Q: The target is a DUF4351 domain-containing protein from Streptomyces.

Target sequence: MAVVGSYFPGRGTLVEETFLKGKAEGEVHSRVQGVLRVLEKRGITTPPETRARITDCTDLGTLDRWFDRAFTVSTTDELFAVEESDR

Starting minibinder: PSDEEIDIILRAAKFLAEQVEKGNEFYMEYLIYKGFRLIKLRKKVSGENKEKIIKVLKRIAKLQ

A model of the two together, with the target as the first chain:
């Protein structure tokens, strides 16, 4: 739900800084939950080690890549696979 | 972005559109998010990949 709205109204340096920090942290958390929820909805088995790997990741680029793959993979190994198609 | 990265993104968006078209509301917010990402991506690509992105965006817009 980070597409359209902001968290809350509020203006001021301290309030704005808190909002921006919370937004960045929320984006990582939301992406992690998105990946896990999609895998669960699709019935893809997610071992505890795999779940931890996803939840420990804080790089949005990596999480976006995993999220894009989550809709089409058959196993979580495919989620983490690196394709060498651009050699 | 590479052709392969674009293909993965487009396949995910097509899956989401298909699910929403079938009435699976779980995927609606993810489809909307992908739509915004595709709008931004369209500006960075050219040729056949740009046309593929526009086609998917039109499909998403019909679901709005």
């Amino acid at each position: 739900m980070a597409v359209v709205g902001s968290y809350f109204p509020g203006r001021g340096t301290l309030v704005e800084e808190t909002f921006l920090k919370g937004k960045a942290e929320g984006e990582v958390h939301s992406r992690v939950q998105g990946v896990l929820r999609v895998l669960e909805k699709r019935g893809i088995t997610t071992p505890p080690e795999t779940r931890a790997r996803i939840t420990d990741c804080t790089d949005l680029g990596t999480l976006d890549r995993w999220f894009d793959r989550a809709f089409t993979v058959s196993t979580t190994d495919e989620l983490f696979a690196v394709e060498e198609s651009d050699r | 972005p590479s052709d392969e990265e674009i293909d993965i993104i487009l396949r995910a968006a097509k899956f989401l559109a298909e699910q929403v078209e079938k009435g699976n509301e779980f995927y609606m917010e993810y489809l909307i998010y992908k739509g915004f990402r595709l709008i931004k991506l369209r500006k960075k690509v050219s040729g056949e990949n740009k046309e593929k992105i526009i086609k998917v965006l039109k499909r998403i817009a019909k679901l709005q």

A: Every structure and outcome here is computed, not measured.

Q: Is complex formation favoured or disfavoured by Y27F with K34D?

A: Disfavoured, the predictions say. Binder Tyr27 originally rests against target Lys41 and Phe71, while binder Lys34 touches target Phe67 and forms a salt bridge with Asp68. The variant has no reliable placement, perhaps because the new aspartate repels Asp68.

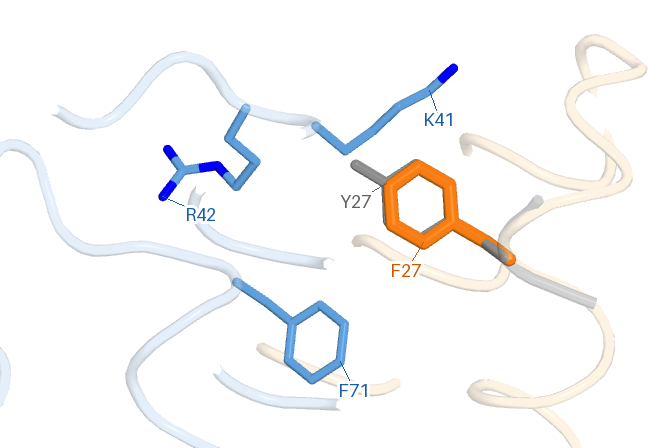
Y27F is overlaid near target Lys41, Arg42 and Phe71, with the old side chain gray, the new orange and target residues blue. Throughout, dashed lines are the polar contacts of just the one model drawn; the text goes by what most predictions agree on, which may be fewer bonds.

Q: Would you expect A12G with F36W to help engagement?

A: No, they should hinder it, and the binding arrangement becomes uncertain. Binder Ala12 sits against target Asp68 and Phe71, whereas binder Phe36 has no lasting contact. Glycine removes the contacting methyl group and may loosen the first helix.

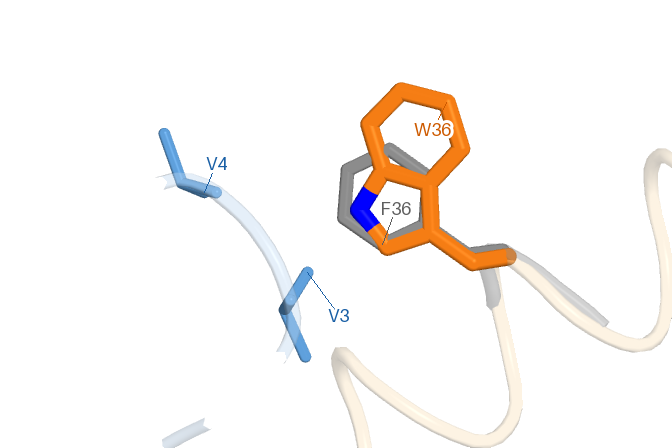
F36W is overlaid near target Val3 and Val4.

Q: Are L16I and Y30F deleterious to binding?

A: No, they are predicted to be advantageous, and this design becomes the current lead. Binder Ile16 keeps leucine's contact with target Phe71. Binder Phe30 retains target Val38 and Phe67 and adds Phe71, so losing the hydroxyl may suit this hydrophobic patch. Elsewhere, binder Ile9 reaches target Asp68, binder Phe26 reaches target Val38, and binder Tyr33 gains a hydrogen bond to target Asp64.

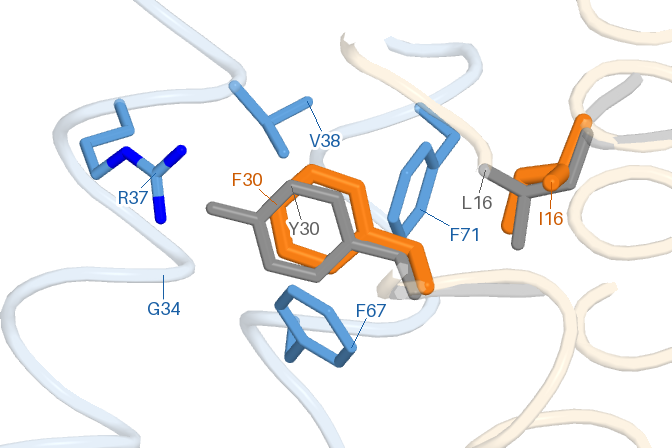
Y30F and L16I appear with target Val38, Phe67 and Phe71.

Q: Do E5H and I8V favour or disfavour complex formation?

A: Neither; predicted binding is about the same, so the current lead stays. Binder position 5 trades a glancing contact with target Arg65 for one with Asp68. Binder Val8, though smaller than isoleucine, still meets target Asp68 and Arg69.

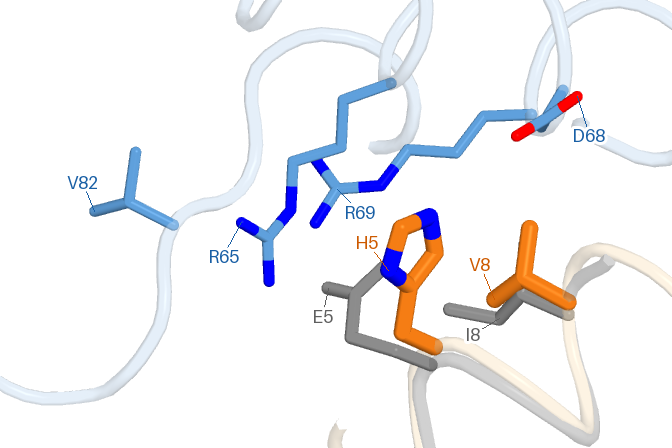
I8V and E5H appear with target Arg65, Asp68 and Arg69.

Q: Should F15M with F26N help the binder engage?

A: No, they should hinder it greatly, and no dependable complex emerges. In the current lead, binder Phe15 touches target Phe71, and binder Phe26 lies across target Arg37, Val38 and Lys41. Replacing both rings probably removes substantial nonpolar packing.

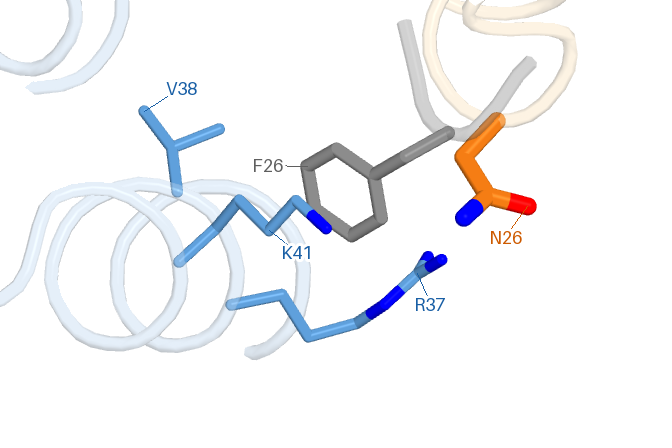
F26N is overlaid near target Arg37, Val38 and Lys41.

Q: Is K14R with R37K deleterious?

A: No, the pair is computed to be advantageous and is carried forward. Binder position 14 stays off the interface. Binder Lys37 keeps the salt bridge to target Asp68 but drops arginine's contact with Asp64. Binder Phe15 gains target Arg42, while binder Ile9 and Lys34 lose target Asp68 and Phe67, respectively. These mixed shifts do not explain the gain.

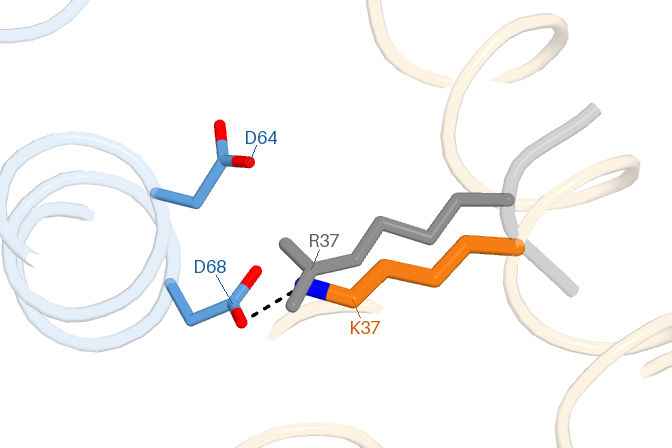
R37K appears with target Asp64 and Asp68.

Q: Is the complex favoured or disfavoured by F26Q with Y33N?

A: Strongly disfavoured in the prediction, with no trustworthy placement. The substitutions remove binder Phe26's ring along with binder Tyr33, which hydrogen-bonds to target Arg31 and leans on Arg31 and Phe67. Smaller polar amides probably cannot cover the same surface.

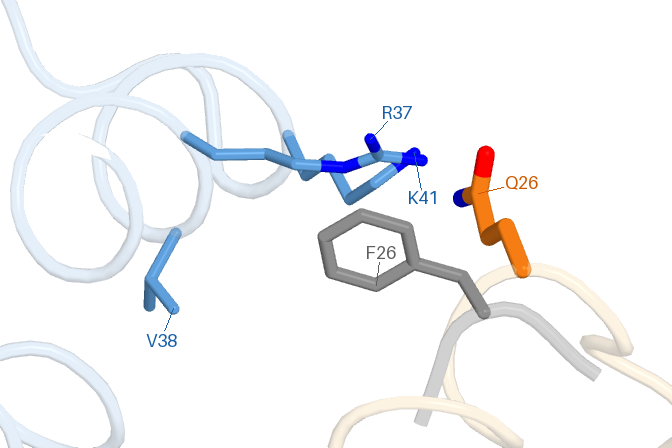
F26Q appears with target Arg37, Val38 and Lys41.

Q: Would you expect A12T with F30H to help?

A: No, engagement should suffer badly, and the binder's position is unresolved. Binder Ala12 and Phe30 both adjoin target Phe71 in the current lead. Branched threonine may crowd that spot, while histidine may be too polar for the patch Phe30 covers.

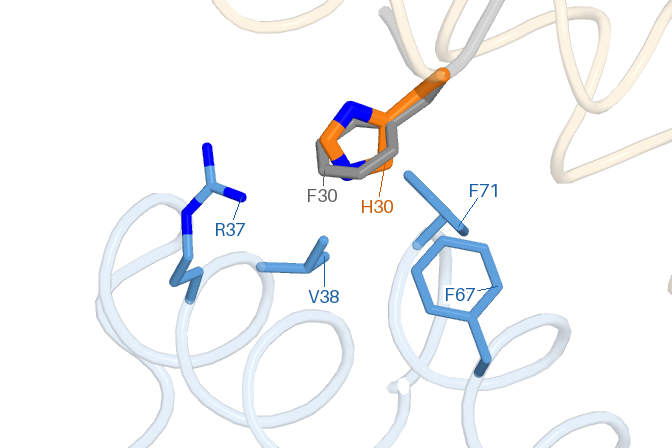
F30H is overlaid near target Val38, Phe67 and Phe71.

Q: Are Y33H and K40M deleterious?

A: No, they are modelled as advantageous, and both join the current lead. Binder His33 stays against target Phe67 but lacks tyrosine's contacts with target Arg31 here. Binder position 40 has no persistent contact before or after, so the contacts leave the improvement unexplained.

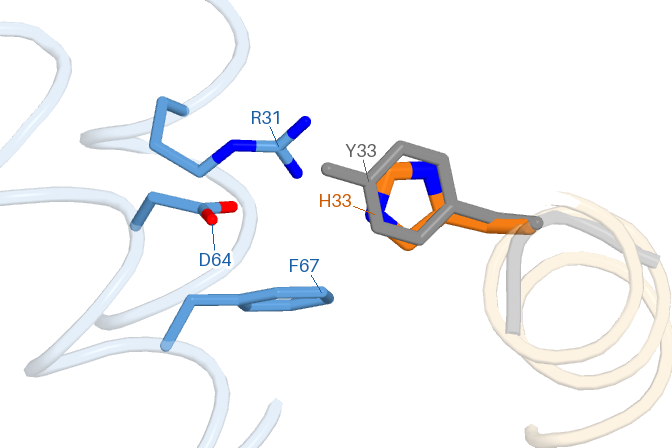
Y33H appears with target Arg31, Asp64 and Phe67.

Q: Do F26W and Y27L favour or disfavour the complex?

A: They are predicted to disfavour it heavily, leaving no convincing arrangement. Binder Phe26 and Tyr27 both lie against target Lys41 beforehand. Tryptophan may be too bulky, or leucine may poorly replace the flat ring contacting target Lys41 and Phe71.

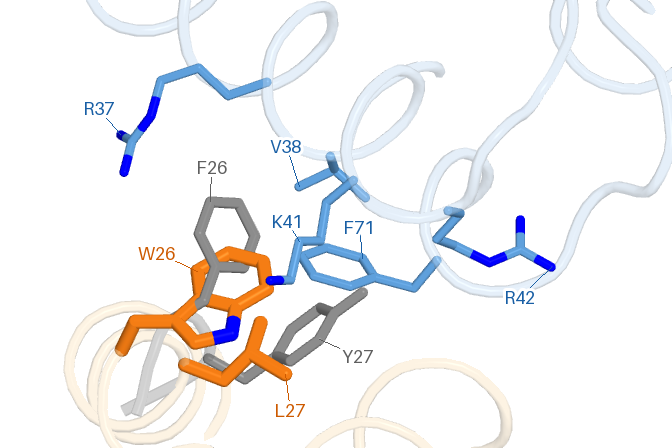
F26W and Y27L are overlaid near target Val38, Lys41 and Phe71.

Q: Would I8V with F26E help engagement?

A: No, it should fall sharply. Binder Val8 preserves the contacts with target Asp68 and Arg69 and appeared in an earlier neutral design, so suspicion falls on binder Glu26. It forms a salt bridge with target Lys41 but gives up the ring's packing across Arg37, Val38 and Lys41. A charge pair apparently cannot repay that loss.

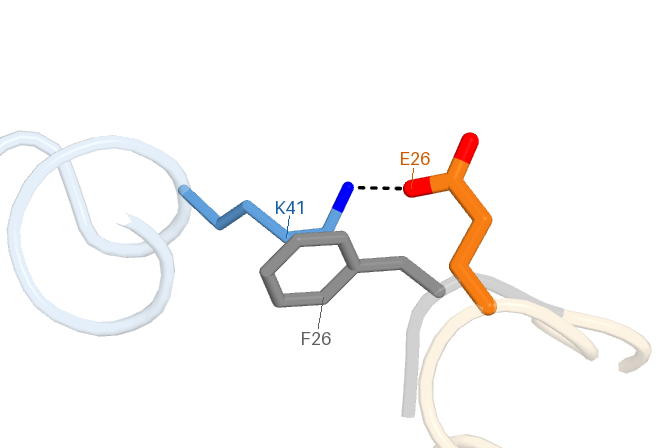
F26E appears with target Lys41.

Q: Is S2I with E29Y deleterious to binding?

A: Yes, according to the prediction. Binder Ser2, in a loop, only grazes target Glu83, and isoleucine loses that touch. Replacing binder Glu29 removes a salt bridge to target Arg37, probably the greater cost, and tyrosine finds no stable partner.

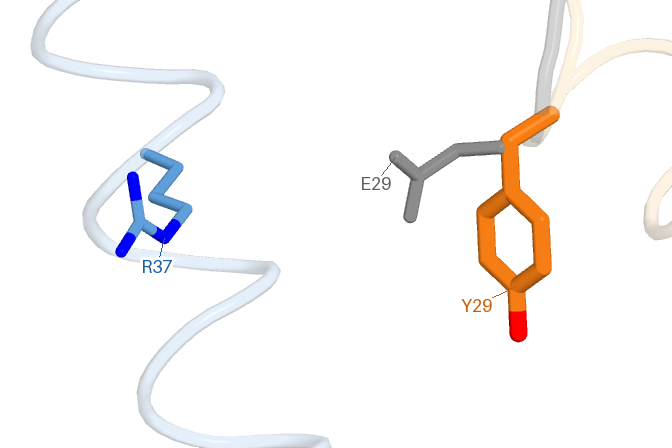
E29Y appears with target Arg37.

Q: Is complex formation favoured or disfavoured by S2D with E29N?

A: Disfavoured, as modelled. Neither new binder residue holds a target contact. The salt bridge to target Arg37 disappears again, supporting a role for negative charge at binder position 29, although position 2 changes in both designs.

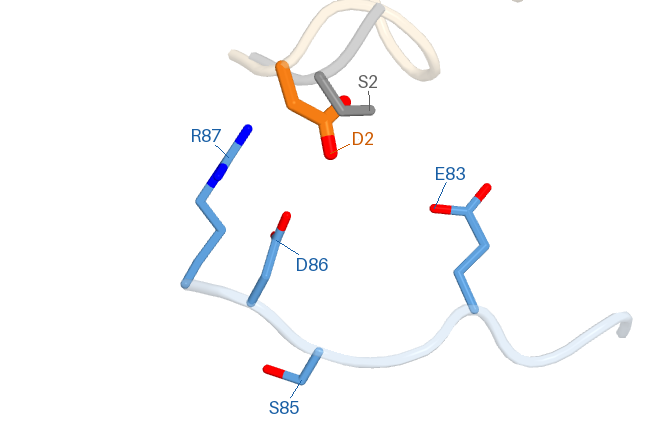
S2D appears with target Glu83, Ser85, Asp86 and Arg87.

Q: Would you expect F30M with K34W to help?

A: No, they should hinder engagement severely, and the binder cannot be placed with confidence. Methionine replaces the binder ring covering target Val38, Phe67 and Phe71, while tryptophan cannot reproduce binder Lys34's salt bridge to target Asp68. Either loss could be responsible.

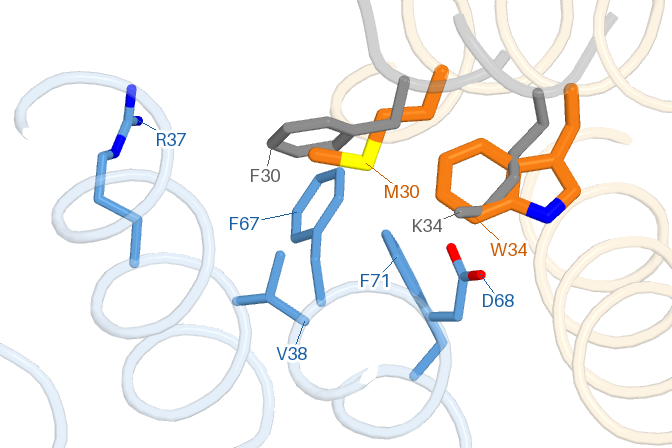
F30M and K34W appear with target Val38, Phe67, Asp68 and Phe71.

Q: Are Y27N and K37R deleterious?

A: Yes, predicted binding is far worse, with no settled arrangement. Arginine at binder position 37 pairs with target Asp68 in earlier designs, as lysine does now. The likelier cause is therefore losing binder Tyr27's ring against target Lys41 and Phe71.

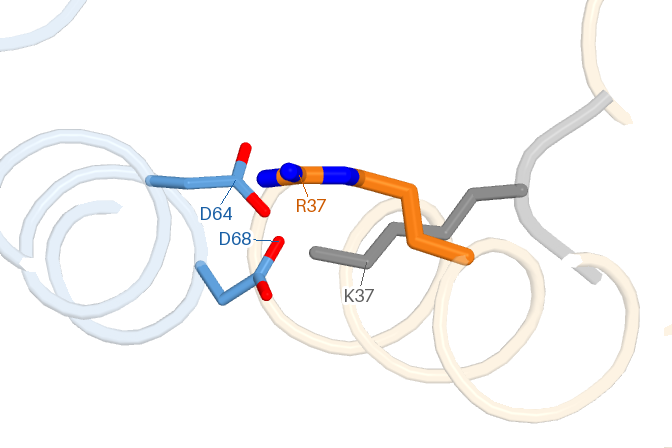
K37R is overlaid near target Asp64 and Asp68.

Q: Do I8T and A12Y favour or disfavour complex formation?

A: They are computed to disfavour it greatly, and the docking is uncertain. Binder Ile8 normally meets target Asp68 and Arg69, and binder Ala12 fits against target Asp68 and Phe71. Tyrosine probably overfills alanine's space, while threonine offers less nonpolar surface than isoleucine.

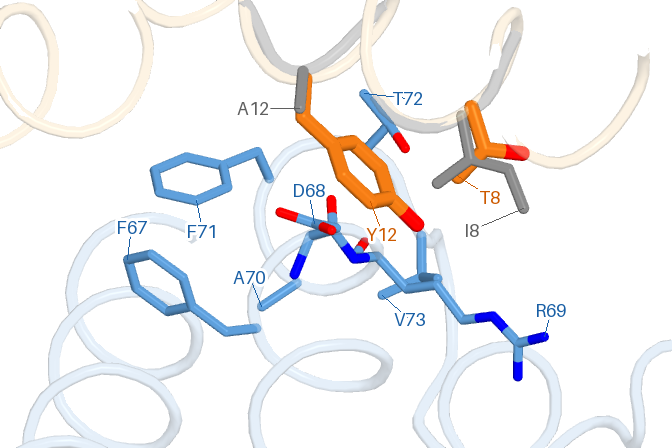
A12Y and I8T are overlaid near target Asp68, Arg69 and Phe71.

Q: Should I39T with V56A help the binder engage?

A: Yes, they are expected to help, and both are kept. Binder positions 39 and 56, in the second and third helices, have no sustained target contact before or after. An effect on the binder's own fold is possible, but the contacts offer no explanation.

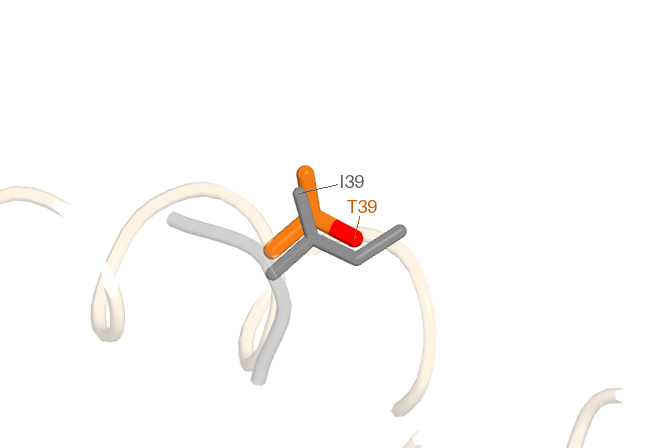
I39T appears with no target residue near enough to draw.

Q: Which design is best overall?

A: The current lead, carrying K14R, L16I, Y30F, Y33H, R37K, I39T, K40M and V56A. Its predicted binding is far better than the starting design's, and its interface is modelled confidently.

Its sequence: PSDEEIDIILRAARFIAEQVEKGNEFYMEFLIHKGFKLTMLRKKVSGENKEKIIKALKRIAKLQ

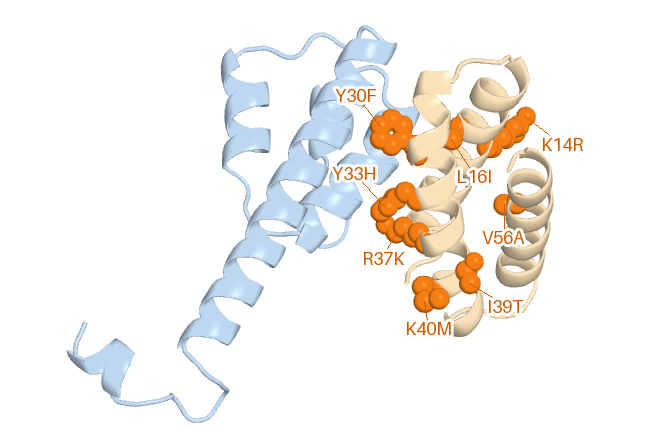
The whole complex shows the target in pale blue, the binder in pale orange and the substituted side chains as orange spheres.

Q: What does this target want from a binder?

A: The predictions favour a hydrophobic centre flanked by complementary charges. Binder Phe30 covers target Val38, Phe67 and Phe71, and the binder's small Ala12 and larger Phe15, Ile16 and Tyr27 also gather around Phe71. Binder Phe26 spans target Arg37, Val38 and Lys41, while binder Ile8 and Ile9 lay aliphatic side chains against target Asp68.

Around that centre, they favour an acidic binder residue 29 facing target Arg37, and lysines at binder positions 34 and 37 facing target Asp68. Binder His33 supplies a polar ring that touches target Phe67 and, in the best design, hydrogen-bonds to target Arg31.

Because the substitutions come in pairs, individual effects remain inferences. Still, the predictions argue against replacing the rings at binder positions 26, 27 and 30 with polar or nonaromatic side chains, departing from alanine at 12, or removing the charges at 29 and 34.